Designing a minibinder against Tfx, one step at a time

The surface this binder covers is a patch of hydrophobic side chains on the helices of Tfx, a DNA-binding protein from Methanothrix, bordered by charged residues and a basic loop. The binder is a helical protein of 70 residues. All structures and outcomes described here come from computation, and none has been measured in an experiment.

Target sequence: MTGRPLSRSSFLTERQVQVLKMRIAGCSQEEIARQLGTTRANVAILEKRARQNIERARTTVQIWKEIQAPVAVVLPAGTDLFEIPARIFQEADARGVRIPLTSVDLVVQLREKAPHLFHKRVLERSTEVRVTLQGEVLVN

Starting binder: PTLAELQQQAKDNDDAYFNILDPFYDPDNPDRERVVGGMSPEEKRAALYRILGEYFREKRVINEKIARAQ

Predicted structure:
Amino acid sequence: MTGRPLSRSSFLTERQVQVLKMRIAGCSQEEIARQLGTTRANVAILEKRARQNIERARTTVQIWKEIQAPVAVVLPAGTDLFEIPARIFQEADARGVRIPLTSVDLVVQLREKAPHLFHKRVLERSTEVRVTLQGEVLVN
Amino acid sequence: PTLAELQQQAKDNDDAYFNILDPFYDPDNPDRERVVGGMSPEEKRAALYRILGEYFREKRVINEKIARAQ
């Protein structure tokens, strides 16, 4: 697909992309309205819809990654952070799947993505952890 | 060393590394500014990888000794 605007292959309309580009460049909604020959209120609606479409797309991709993740473990409350990699590798082995992560990668990603789930080094509540074939850790 | 001594060594090792790592993860740690203050995000990540790498290598050694003692 050559020569086509990116908006044809996304949930963002060409107008929505234009509004977002101008906002990133520092234009106010009032300035954008003047440049586009429309009202500030219409620009606000366009921007709101564009940002909603971005969030819906992000959520859609997340759900698809979760559906495709071949490794999933439910870790009970009180599970020690340092023992989680072994639990994940045990499940991967049981499924005959190799994940492209080390124990270190798993600890780092868990703390980055779900810091609020740990009190010190233990899970505060039962948590499902999924790992994709691409090495992304997903926490619900 | 006895199985009980090896199990205590494993616990002591876990506690030592948890204490080393705590300033990176707990915003209320009293040593946080001294340990991680002034580090860039890249420097923090490199330090975490080095420290956790050491931890998991030591854990493997201790766990192998425990397995042989059983």

Every residue mentioned with a number of 80 or above is the target's, and lower numbers are the binder's. At the start, the binder's third helix lays Y49, L52 and F56 across the target's V104, V107 and V108. L21 and Y55 meet F82, while the first helix sets F18 beside K120 and R121 in the loop, and Y25 beside R111. Each step alters the parent, meaning the best design so far, and is compared with it.

Step 1. Y to H at position 25, in the first helix, gives a poorer predicted binder. Histidine still lies against R111, as tyrosine does, so the contacts show no obvious cause. Its ring is smaller and more polar, and may cover the arginine less well.

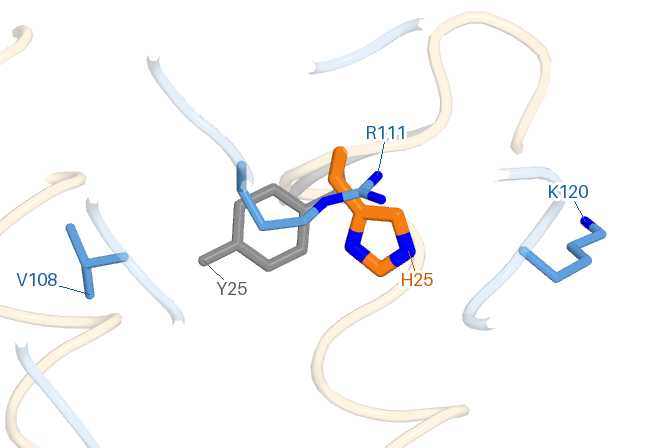
Y to H at position 25 near V108, R111 and K120, with the old side chain gray, the new one orange and target residues blue. Here and below, any dashes link polar atoms that lie close in one sampled model; the discussion ignores those that don't recur across predictions.

Step 2. Y to L at position 25 comes out behind in the prediction. Leucine keeps the contact with R111 and adds a backbone hydrogen bond to it, while F18 picks up F82. These additions apparently do not make up for the ring, whose flat face can pair with arginine's charged group.

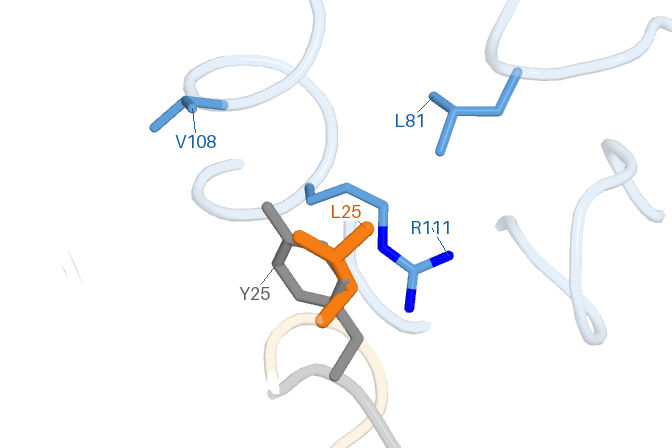
Y to L at position 25, with the target's L81, V108 and R111.

Step 3. F to L at position 56, in the third helix, is a large predicted loss. In the parent, phenylalanine spans P85, S103, V104 and V107. With leucine, the binder cannot be placed reliably on the target. Both residues are hydrophobic, so this spot probably needs the ring's size and shape as well.

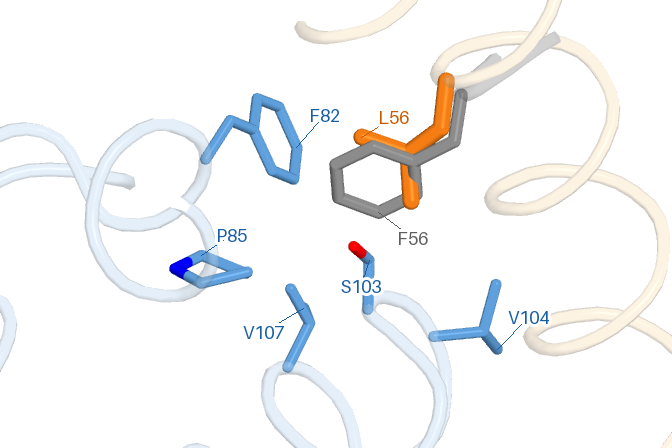
F to L at position 56, among F82, P85, S103, V104 and V107.

Step 4. Y to N at position 49, together with L to M at position 52, is computed to be strongly unfavorable. The parent's Y49 covers V104, D105 and V108 and hydrogen bonds to D105, while L52 rests on V104 and V107. The variant has no dependable bound arrangement. Asparagine offers little hydrophobic surface and methionine is more flexible than leucine, but their effects cannot be separated.

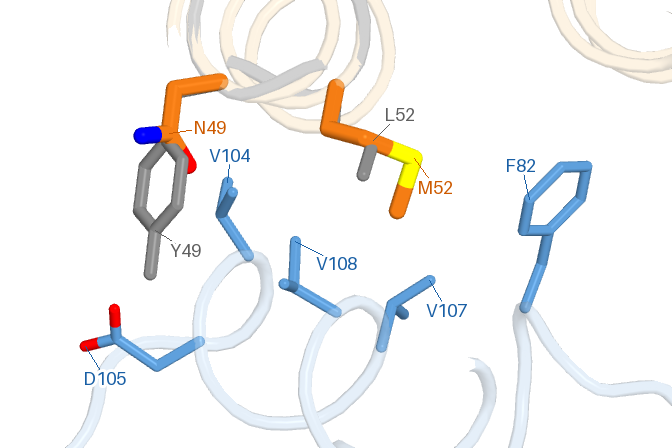
Y to N at 49 and L to M at 52, overlaid on the parent's pose, with F82, V104, D105, V107 and V108.

Step 5. Y to I at position 25 and Y to F at position 49 together fall far behind in the prediction. Isoleucine gives up packing against R111 and makes only a backbone hydrogen bond. F49 keeps V104 and V108 but has no hydroxyl to offer D105. The salt bridge from D26 to K120 also goes. Either substitution, or both, could be responsible.

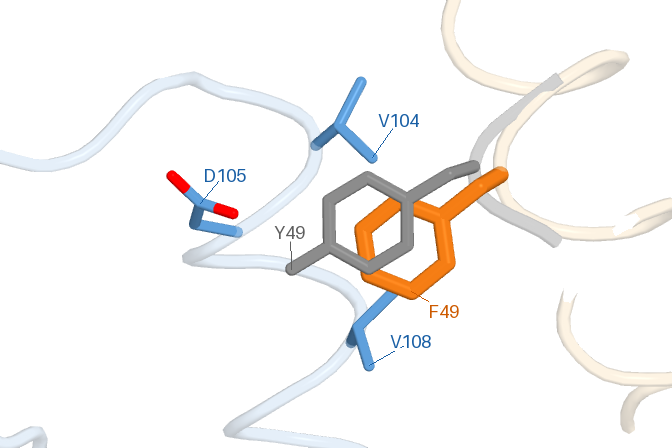
Y to F at position 49, beside V104, D105 and V108.

Step 6. R to M at position 45, in the third helix, leaves predicted binding about the same. Arginine's salt bridge with E112 gives way to a hydrophobic contact between methionine and V108. The two may be of similar value, or this position may contribute little. The starting design remains the parent.

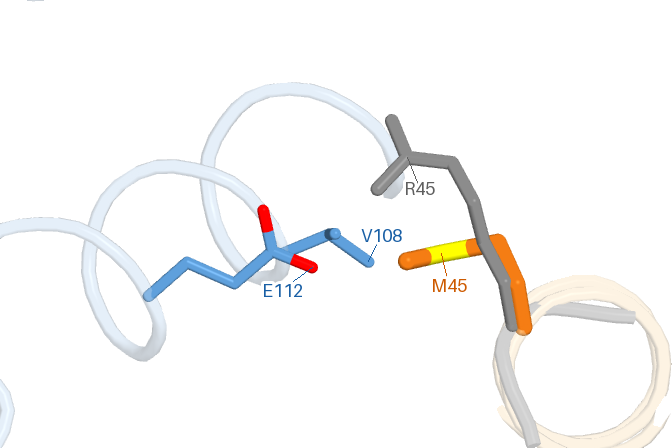
R to M at position 45, with V108 and E112.

Step 7. Y to F at position 25, with R to K at position 45, is predicted to bind more tightly. F25 stays against R111 and gains a backbone hydrogen bond to it, lysine preserves the salt bridge with E112, and F18 now reaches F82. Both substitutions keep the basic chemistry of their positions, and neither can be credited alone. This design becomes the parent.

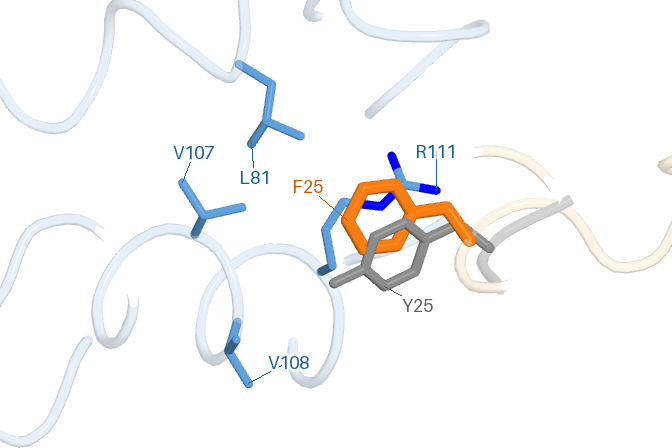
Y to F at position 25, near L81, V107, V108 and R111.

Step 8. F to L at position 25 is a predicted loss. Leucine retains both the packing and the backbone hydrogen bond with R111 and even touches F82, though D15 loses its salt bridge with R121. Leucine has now trailed both tyrosine and phenylalanine, suggesting that a broad ring suits this spot better than a branched chain.

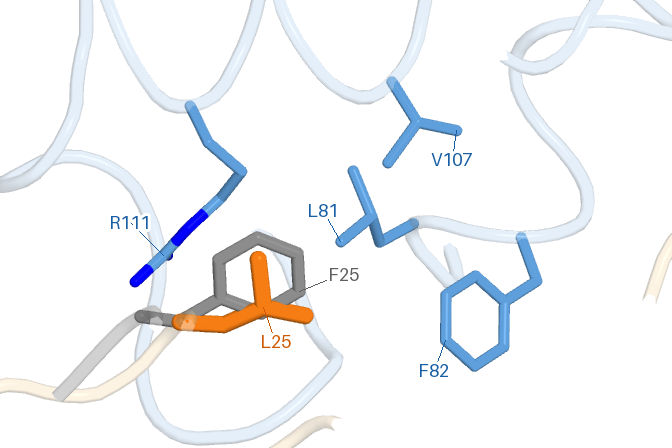
F to L at position 25, alongside L81, F82, V107 and R111.

Step 9. With F to R at position 25, the binder is predicted to bind much more weakly. Arginine still lies along R111, but it also brings a positive charge close to K120. The salt bridge from D26 to K120 disappears, as does the packing of F18 with F82 and of Y49 with D105, and D14 ends up near the like-charged D80. Repulsion in an already basic region is a likely cause.

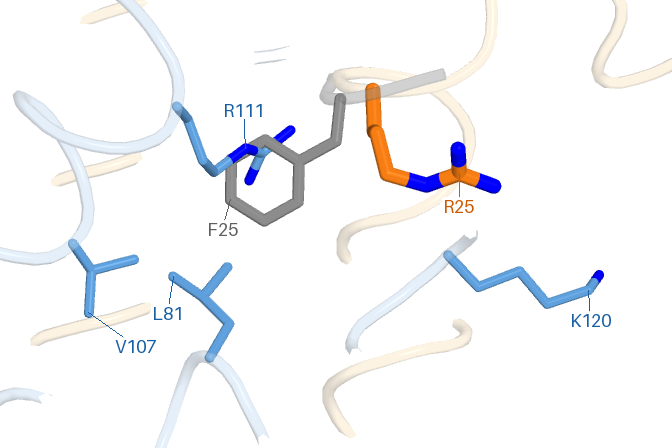
F to R at position 25, with L81, V107, R111 and K120.

Step 10. L to I at position 52 is computed to be unfavorable. Isoleucine keeps V104 and V107 and adds F82, but F56 leaves P85 and K59 loses its salt bridge with E83. D14 also moves away from E83, which should ease some repulsion. Branching closer to the backbone may shift how the third helix sits.

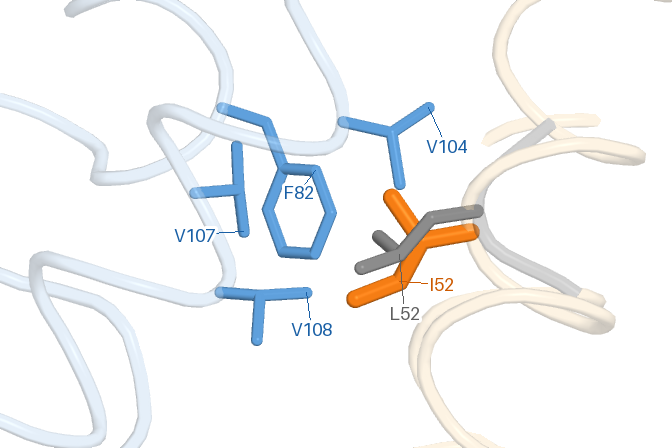
L to I at position 52, among F82, V104, V107 and V108.

Step 11. F to Q at position 25 yields a poorer predicted binder. Glutamine makes the same kinds of contact with R111 as phenylalanine, while Y49 loses its packing with D105. The contacts explain little, though a flexible polar chain is plausibly a weaker partner for R111 than a rigid ring.

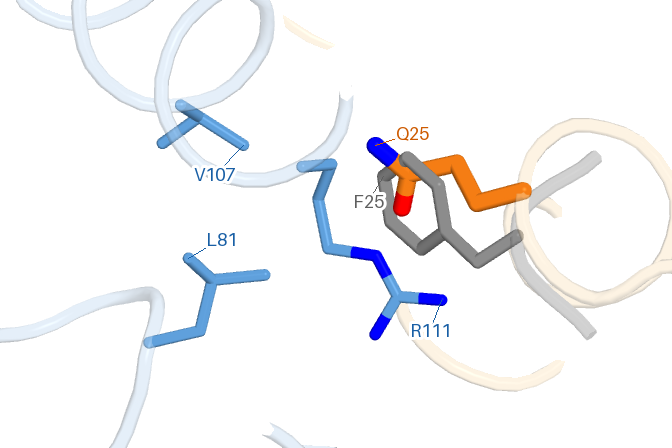
F to Q at position 25, near L81, V107 and R111.

Step 12. R to A at position 68, near the end of the third helix, makes no clear difference to the prediction. Neither residue has a lasting contact with the target. Y49 again loses its packing with D105, so that contact alone seems to matter little. The parent keeps its arginine.

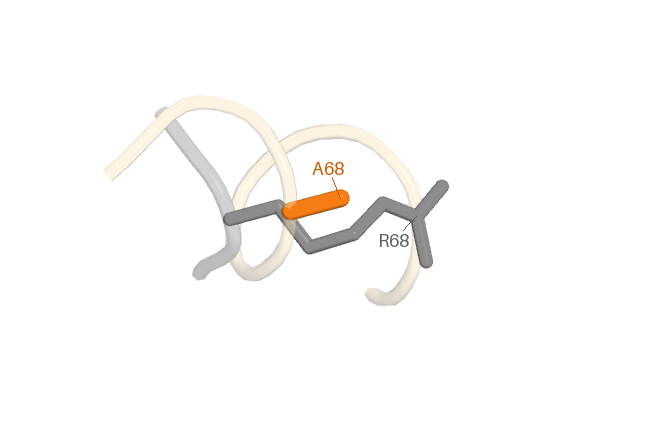
R to A at position 68, with no target residue close enough to draw.

Step 13. Y to W at position 49 comes out far behind in the prediction. Tryptophan still covers V104 and V108, but the hydrogen bond to D105 is gone, along with the salt bridge from K45 to E112. The site seems to suit tyrosine's combination of ring and hydroxyl, and the bulkier side chain may also disturb its neighbors.

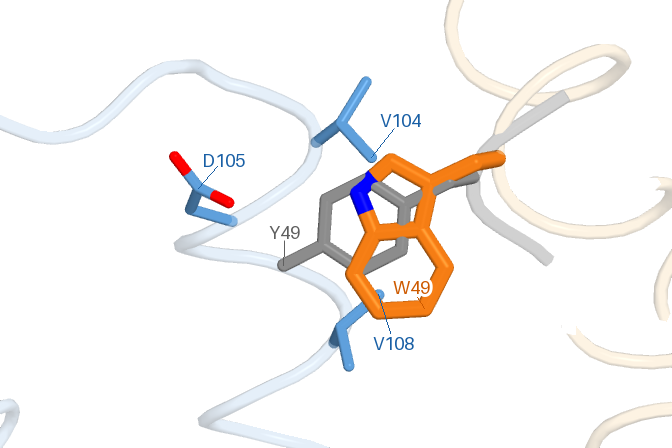
F49's position is occupied by tyrosine before and tryptophan after, beside V104, D105 and V108.

Step 14. F to W at position 18, in the first helix, is a predicted gain. Tryptophan has the same partners as phenylalanine, namely F82, K120 and R121, and its larger ring probably covers more of them, including the long hydrocarbon stems of the basic residues. D14 now touches F82, while F25 loses its backbone hydrogen bond to R111. W18 is carried forward in the new parent.

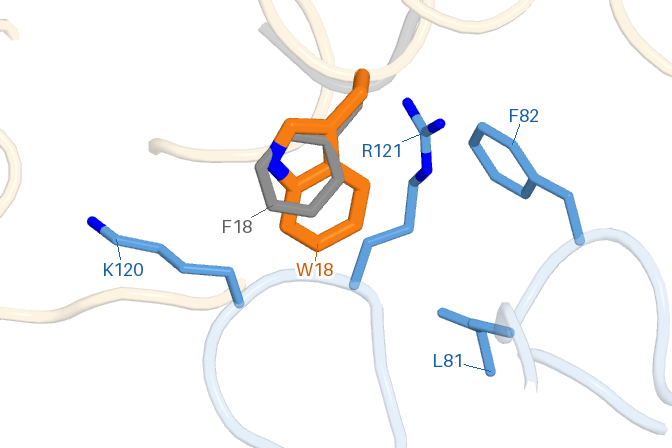
F to W at position 18, with L81, F82, K120 and R121.

Step 15. L to V at position 52, combined with F to E at position 56, gives a much poorer predicted binder. Valine still reaches V104 and V107, but glutamate keeps only S103 from among phenylalanine's partners. K45 also parts from E112. A charge on this hydrophobic surface is the natural suspect, given step 3, although the shorter valine may contribute.

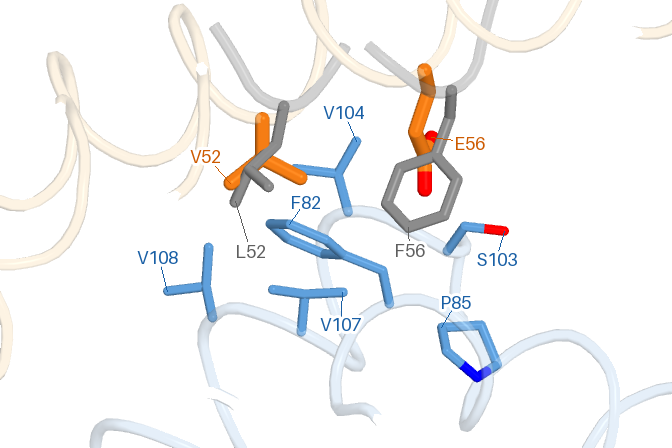
L to V at 52 and F to E at 56, among F82, P85, S103, V104, V107 and V108.

Step 16. F to G at position 25 is predicted to bind more weakly. Where the ring lay against R111, glycine makes almost no contact. Losing that cover probably accounts for the result, and glycine also tends to loosen a helix.

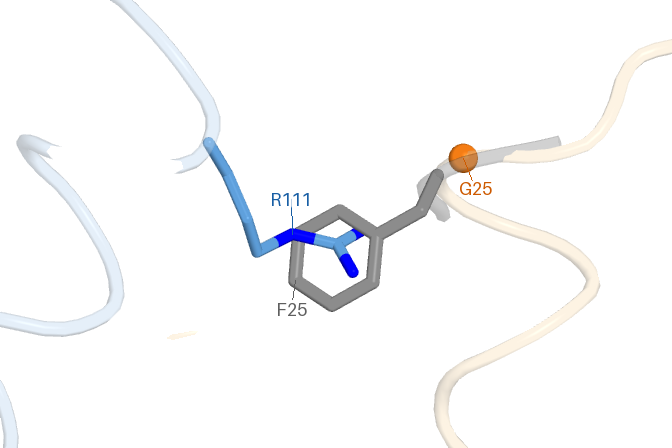
F to G at position 25, next to R111.

Step 17. F to I at position 25 and K to M at position 59, in the third helix, add up to a large predicted loss. Isoleucine again replaces packing against R111 with a backbone hydrogen bond. Methionine cannot form lysine's salt bridge with E83 and finds no other regular partner. D14 moves off F82 and E83 and trades its backbone hydrogen bond to R121 for a salt bridge, while L52 gains F82. The cost cannot be assigned to one substitution.

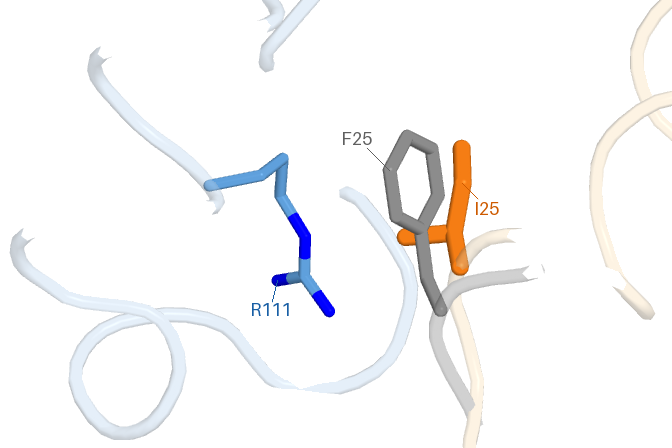
F to I at position 25, facing R111.

Step 18. F to T at position 25, with Y to I at position 55 in the third helix, is computed to be highly unfavorable. Threonine only grazes R111. Isoleucine keeps tyrosine's contact with F82, but F56 shifts from V104 toward F82, which K59 now touches too. Removing both rings may unsettle the interface, though their separate shares are unknown.

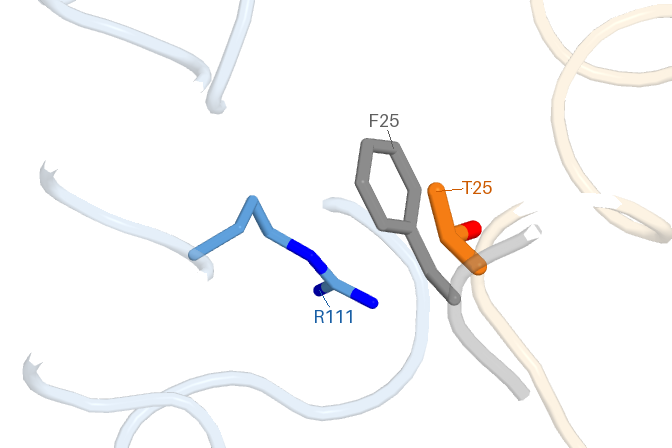
F to T at position 25, beside R111.

Step 19. F to W at position 25 comes out level with the parent in the prediction. Tryptophan maintains the contact with R111 and extends to L81 and V107. There is evidently room for a larger ring, but the extra reach brings no clear benefit, and phenylalanine stays.

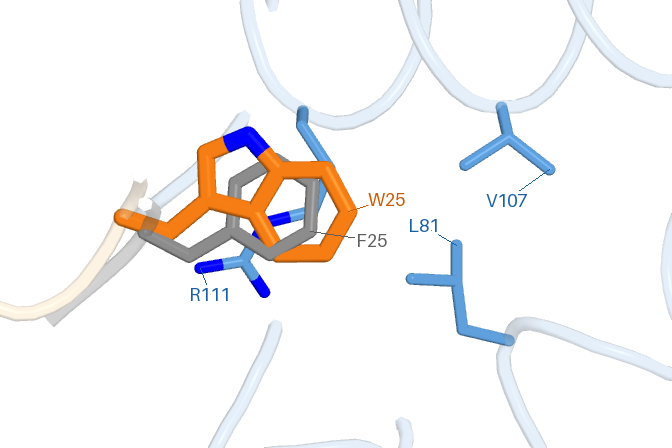
F to W at position 25, with L81, V107 and R111.

The best design overall is the one from step 14, carrying W18, F25 and K45. It is a better predicted binder than the start, and its interface is modelled with confidence.

Final binder: PTLAELQQQAKDNDDAYWNILDPFFDPDNPDRERVVGGMSPEEKKAALYRILGEYFREKRVINEKIARAQ

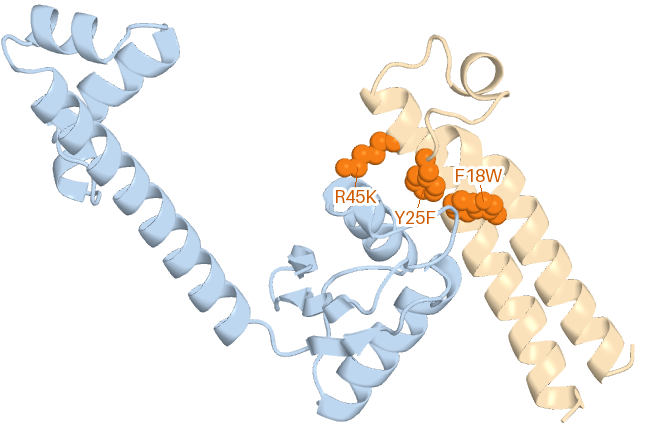
The final complex, with the target pale blue, the binder pale orange and the side chains that differ from the start as orange spheres.

For this target, the predictions favor close hydrophobic cover of V104, V107 and V108 by the binder's third helix. That means phenylalanine at 56, leucine at 52, and tyrosine at 49, where the hydroxyl reaches D105. Even similar replacements fare worse, especially at 49 and 56. In the first helix, they favor tryptophan at 18 against F82, K120 and R121, and a broad aromatic ring at 25 against R111, with phenylalanine and tryptophan about equal.

Around these, L21 and Y55 contact F82, while D15, D26 and K59 pair with R121, K120 and E83, although none of these positions is tested alone. Position 45 tolerates losing its charge, and position 68 lies outside the interface. The predictions argue against a smaller side chain at 56, losing the tyrosine at 49, and small, aliphatic or, above all, positively charged residues at 25.